Side-chain changes in a minibinder against a hemerythrin-like protein

The target is a hemerythrin-like domain-containing protein from Gammaproteobacteria, or possibly one domain of it: MSGMIKQLHIDHINMARLLDLINEQMEAFQTGEIPDYVLMADIMQYMANYPDLFHHPAEDLIFGRLAELDEGIRPTAADLIQEHVALTRQGEALLDVLKTIMNEYPVEREDLESGAREYVSRLRAHMNREEGRMFPMAREALKEEHWEEIQTAMGNMEDPLFGKKTIETEYMALYNYIRNCE

The starting design is a minibinder of 92 residues: SNEKWAYLFKFIIEDVLKKGDAALKEMDEDFKDFIEKARRGDDKKKEVKDVLEEFQEAYEKLKGSSDEMKRKVAKWLKKAIKDLKEILKELN

The site is largely helical. Binder E3, W5, Y7 and L8 lie against a surface formed by target H9, I10, H12, I13, A16, M127 and E131. Farther along the binder's first helix, F11, D15 and K18 meet target P136, M1 and E140, respectively. D30 in its second helix pairs with target K6, and the following loop reaches target R17 and R179. All structures and binding effects described here are computed rather than measured, and may be mistaken.

1. The predicted effect of I12Y with K44N on binding is negative. Binder I12, in the first helix, only grazes target M1 and K6, as binder loop residue K44 does target E182. The variant cannot be placed reliably on the target. Tyrosine may be too bulky, or the lysine's charge may matter, but the pair does not separate these possibilities. The starting design remains the running best.

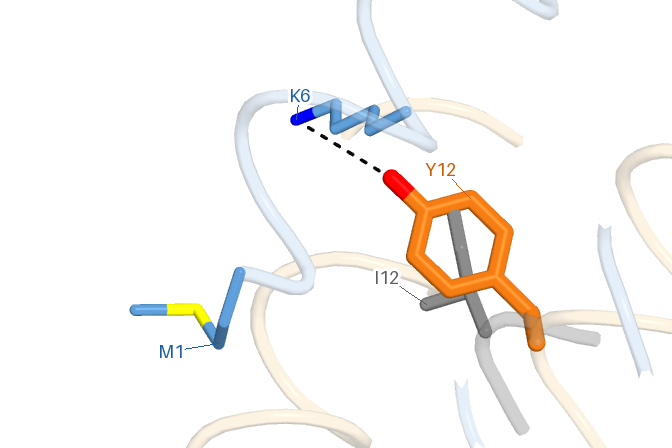
Binder I12Y beside target M1 and K6, with the old side chain gray, the new one orange and target residues blue. These views use one predicted model apiece and draw its polar contacts as dashes; the text follows the consensus of the predictions, so the two can differ.

2. According to the structural model, L8Y leaves binding about the same. In the binder's first helix, leucine rests against target H9 and I10, and its backbone hydrogen-bonds to H9. Tyrosine loses that bond but also reaches target K6 and I13. The binder shifts, its K4 gaining contacts as its N2 loses them. These exchanges seem to cancel, and leucine stays.

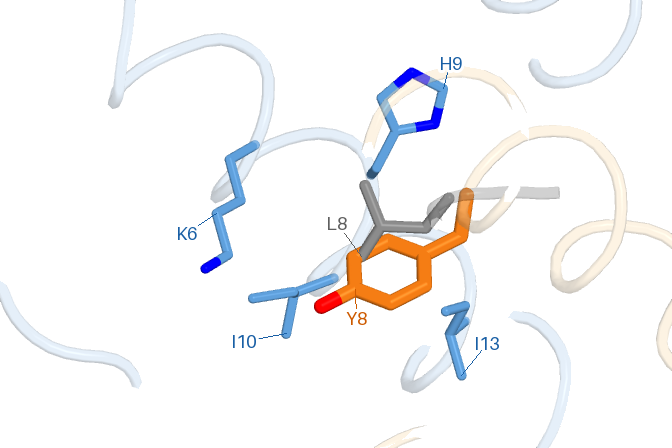
Binder L8Y with target K6, H9, I10 and I13.

3. Adding F11R and K18H to the binder should make binding weaker. Both lie in the first helix, where the phenylalanine covers target P136 and the lysine forms a salt bridge with target E140. No dependable bound arrangement emerges afterward. Charging a nonpolar contact could be costly, as could giving glutamate a mostly neutral partner. Neither change is kept.

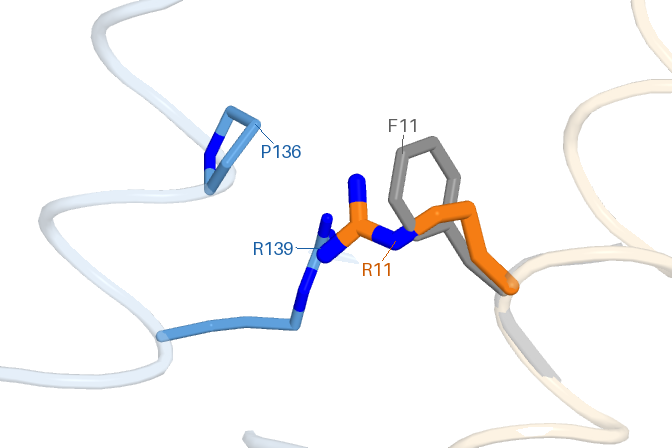
Binder F11R, overlaid on the earlier design's pose, with target P136 and R139.

4. For D15K with E26R, modelled target engagement is reduced relative to the running best. Binder D15 touches target M1 and hydrogen-bonds to its backbone, while binder E26, in the second helix, brushes target K6. The variant's placement is uncertain. Reversing both charges plausibly removes a hydrogen-bond acceptor and repels the target lysine, and both acids are retained.

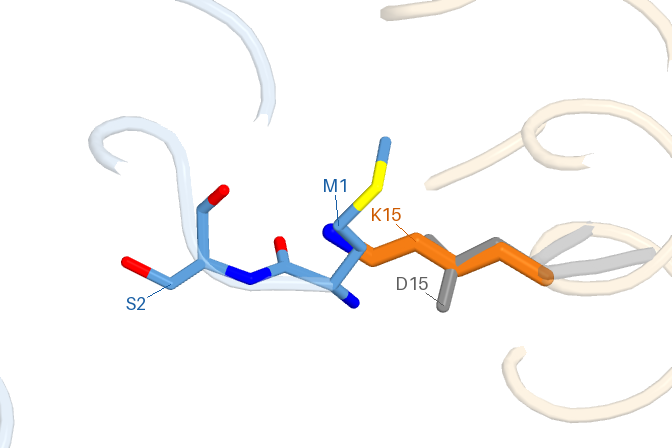
Binder D15K, superimposed on the earlier design's pose, near target M1 and S2.

5. With G41Y, the binder likely ranks alongside the running best. This loop glycine scarcely meets target E182, and tyrosine makes equally little contact with target R17. Binder E26 gains a salt bridge to target K6, while binder D42 loses its bonds to target R17 and R179. The ring apparently finds little surface to cover, and it is not adopted.

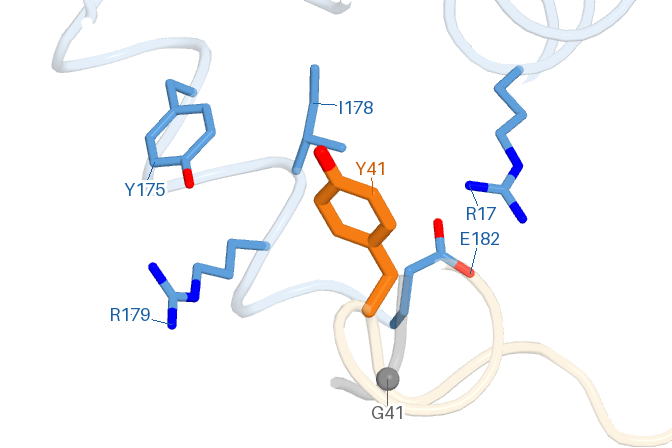
Binder G41Y with target R17, Y175, I178, R179 and E182.

6. The computed effect of F34Y on binding is neutral. Neither ring at this second-helix position holds a lasting contact with the target. Target R179 loses both its salt bridge to binder D42 and its proximity to the like-charged binder R40, so a lost attraction may be offset by relief from repulsion. The running best is unchanged.

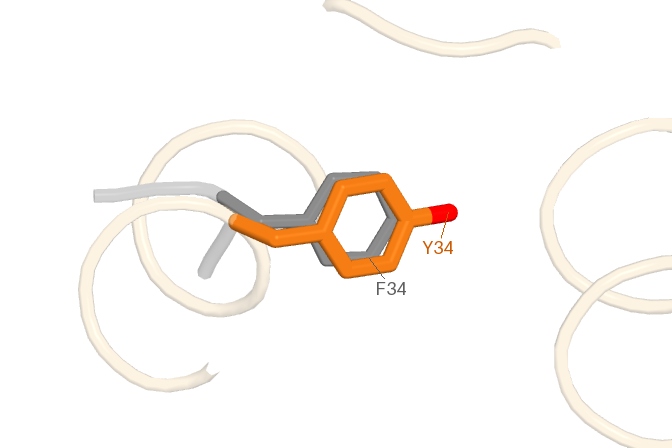
Binder F34Y, with no target residue near enough to be shown.

7. According to the structural model, F11L greatly increases binding. Phenylalanine lies against target P136, whereas leucine settles against target R139. Binder E26 gains a salt bridge to target K6, and binder K37 a hydrogen bond to the backbone of target F162, although binder N2 and Y7 give up contacts. A smaller nonpolar side chain may let the helices seat more comfortably. This variant becomes the running best.

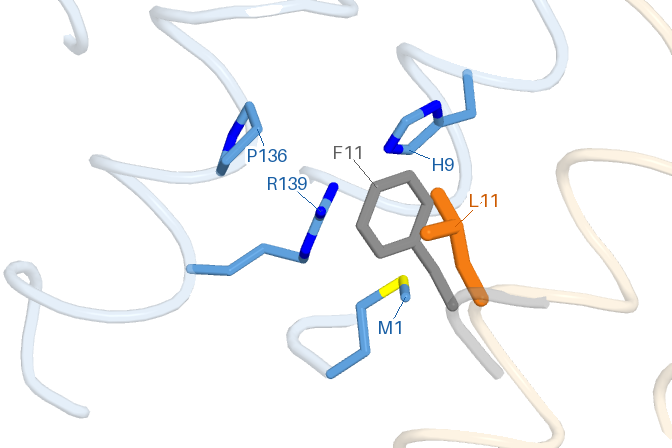
Binder F11L among target M1, H9, P136 and R139.

8. Introducing L11Y should make binding much weaker. Where leucine meets only target R139, tyrosine also touches target S2, I5, K6 and H9 and hydrogen-bonds to the S2 backbone. The binder moves, however, and its E3 leaves target H12 and A16. The ring probably gains its contacts by displacing the helix, consistent with the earlier advantage of leucine over phenylalanine. Leucine stays.

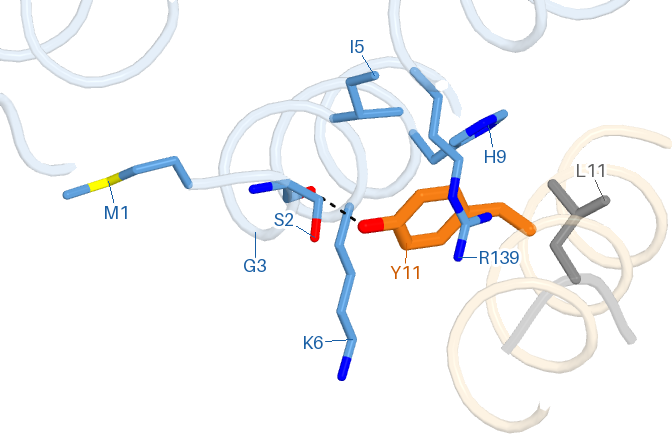
Binder L11Y with target residues including S2, I5, K6, H9 and R139.

9. With E3M and K4S together, predicted target engagement improves on the running best. In the binder's opening loop, methionine covers the same target residues as glutamate: H12, A16 and M127. Serine, like lysine, only skims target I13. Methionine may suit this largely nonpolar patch because it buries no charge, though the credit cannot be assigned to either change alone. Both are carried forward.

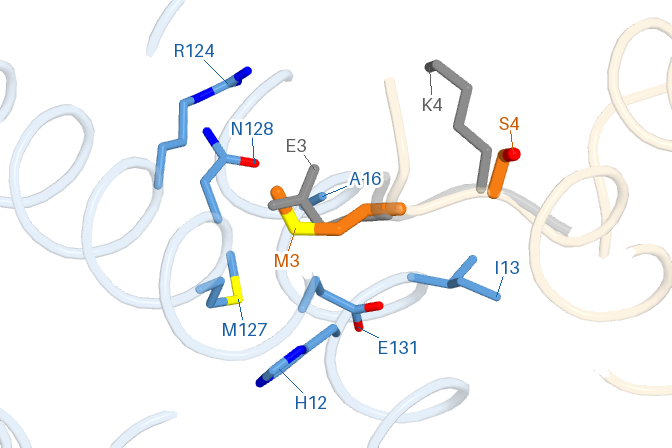
Binder E3M and K4S near target H12, I13, A16, M127 and E131.

10. With D30A and R40L, the binder likely ranks far below the running best. Both changes lie in the second helix. Alanine gives up the aspartate's packing and salt bridge with target K6, and leucine lacks the arginine's backbone hydrogen bond to target R179. Binder K37 and D42 also lose their holds on target F162 and Y175. These lost polar contacts may explain the decline, and the pair is dropped.

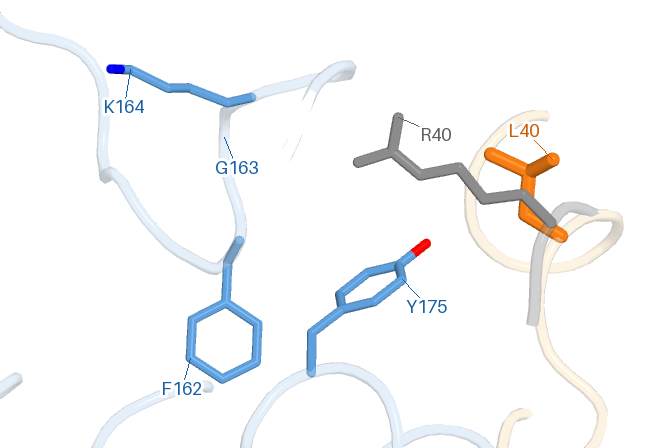
Binder R40L with target F162, G163, K164 and Y175.

11. The expected effect of S4W on binding is strongly negative. Serine and tryptophan alike make only glancing contact with target I13, so the contacts do not explain the result. A large ring may be hard to accommodate in the binder's opening loop. Serine is retained.

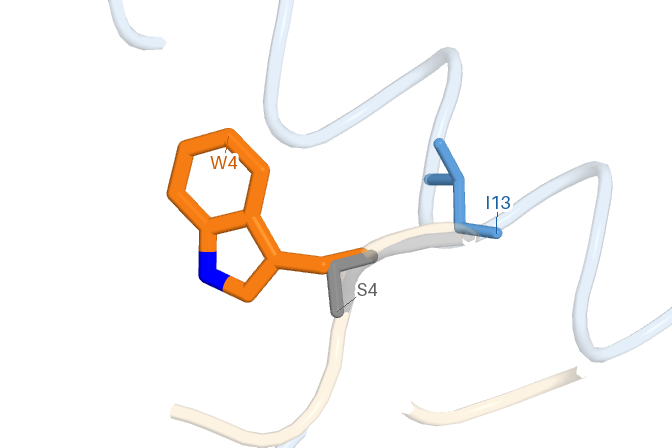
Binder S4W beside target I13.

12. In the structural model, L8G sharply decreases binding. Leucine now lies across target H9, I10 and I13, whereas glycine hardly reaches H9. Binder D15 also lets go of target M1. Despite new contacts from binder N2 and S4, removing the side chain probably uncovers the target isoleucines and may loosen the first helix. The running best stands.

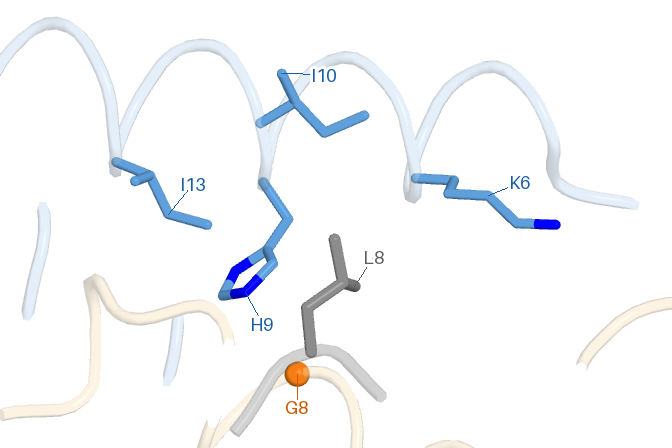
Binder L8G facing target K6, H9, I10 and I13.

13. Adding E26R and D30A should make binding far weaker. In the running best, both second-helix acids form salt bridges with target K6. Without them, the model finds no reliable way to seat the binder. The likely cause is that the target lysine loses both partners and faces a positive charge instead. Both acids stay.

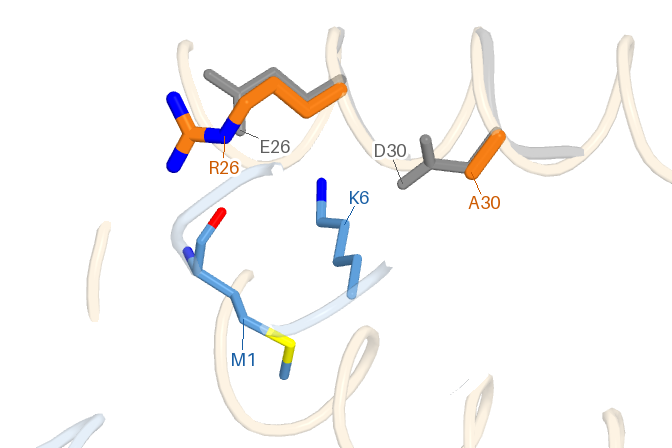
Binder E26R and D30A, laid onto the earlier design's pose, with target M1 and K6.

14. For L8W with K19I, computed target engagement is greatly reduced. In the first helix, tryptophan keeps leucine's contact with target H9 but trades target I10 and I13 for I5 and K6. Isoleucine loses the lysine's faint contact with target M1. Binder D15 gains a salt bridge to target R139 but loses its hydrogen bond to target M1, and binder E26 parts from target K6. The large ring may crowd this region, though its effect is not isolated. Neither change is kept.

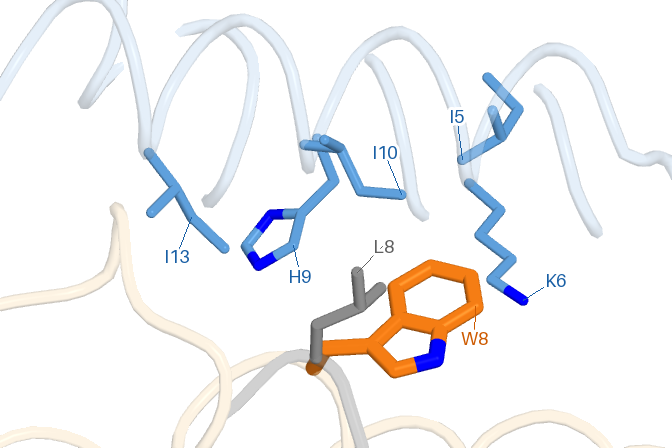
Binder L8W with target I5, K6, H9, I10 and I13.

15. With D42E and D43V, the binder likely ranks above the running best. In the loop after the second helix, glutamate preserves the aspartate's backbone hydrogen bond to target R17 and its packing and hydrogen bond with target Y175. It also meets target F162 and bonds to the backbone of target G163, while binder K37 releases target F162. Valine, like the aspartate it replaces, stays at the margin. Glutamate's longer reach is a plausible explanation, but valine may contribute. Both changes enter the running best.

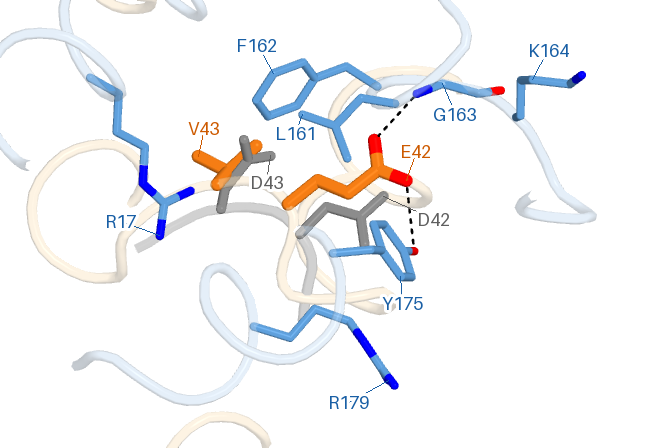
Binder D42E and D43V near target R17, F162, G163, Y175 and R179.

16. The predicted effect of L11E with R40Q on binding is negative. At binder position 11, a salt bridge to target R139 replaces leucine's packing. At position 40, glutamine makes a backbone hydrogen bond to target R179, which arginine now only brushes. The new bonds may not repay the cost of stripping water from glutamate and losing a nonpolar contact, although either change could be responsible. The pair is set aside.

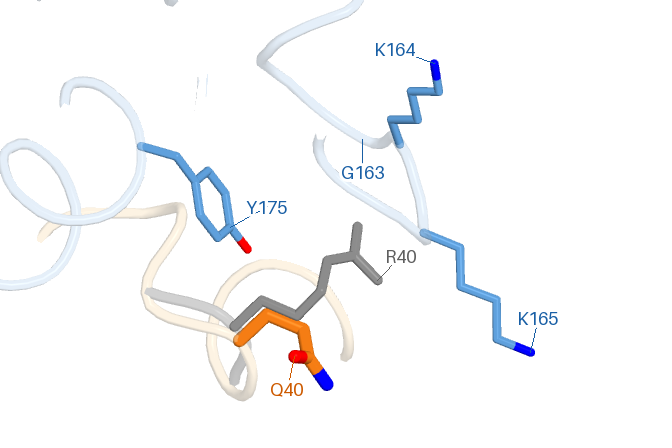
Binder R40Q with target G163, K164, K165 and Y175.

17. According to the structural model, K44R leaves binding essentially unaffected. The loop lysine rests against target R17 and E182. Arginine still touches target R17 and gains a salt bridge to target D20, but it brings its positive charge close to R17, and binder K45 loses its backbone hydrogen bond to target E182. Gains and losses appear to balance, and lysine is retained.

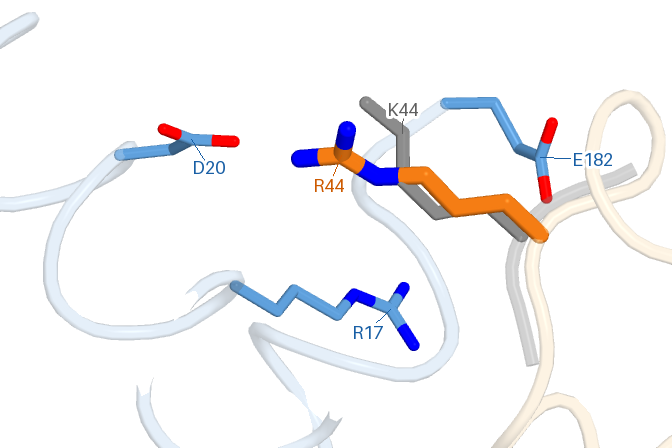
Binder K44R with target R17, D20 and E182.

The best design overall is variant 15, which carries E3M, K4S, F11L, D42E and D43V. Its interface is modelled with confidence, and it is predicted to bind far better than the starting design.

Its sequence is: SNMSWAYLFKLIIEDVLKKGDAALKEMDEDFKDFIEKARRGEVKKKEVKDVLEEFQEAYEKLKGSSDEMKRKVAKWLKKAIKDLKEILKELN

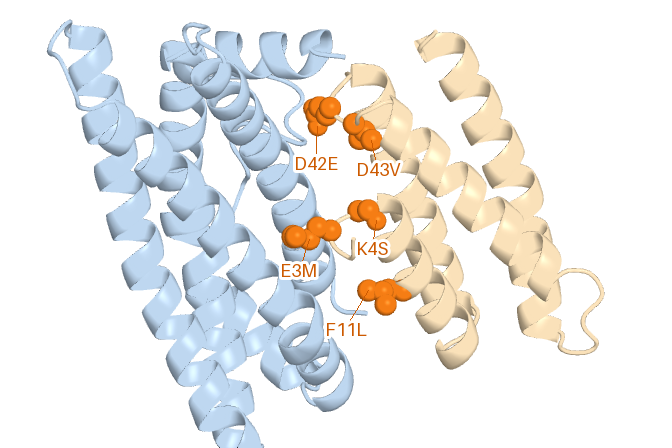
The whole final complex, with the target pale blue, the binder pale orange and side chains that differ from the start as orange spheres.

For this target, the predictions favor nonpolar side chains of moderate size at binder positions 8 and 11. Leucine at 8 covers target H9, I10 and I13 alongside the unvaried binder W5. Tyrosine is tolerated there in the starting design, but glycine fares badly, as does tryptophan paired with K19I. At 11, leucine against target R139 is strongly preferred to phenylalanine or tyrosine, and both paired variants that put a charge there rank lower. In the opening loop, the favored combination is methionine at 3, over target H12, A16 and M127, with serine at 4, where tryptophan is best avoided.

Around this core, the predictions favor well-placed acids: binder D15 at the backbone of target M1, binder E26 and D30 at target K6, and binder E42, accompanied by V43, reaching target F162, G163 and Y175. Binder positions 34, 41 and 44 accept the changes tried without benefit. Removing or reversing the charges at 15, 26 and 30 is best avoided, since every variant that does so, always as part of a pair of changes, is predicted to bind more weakly.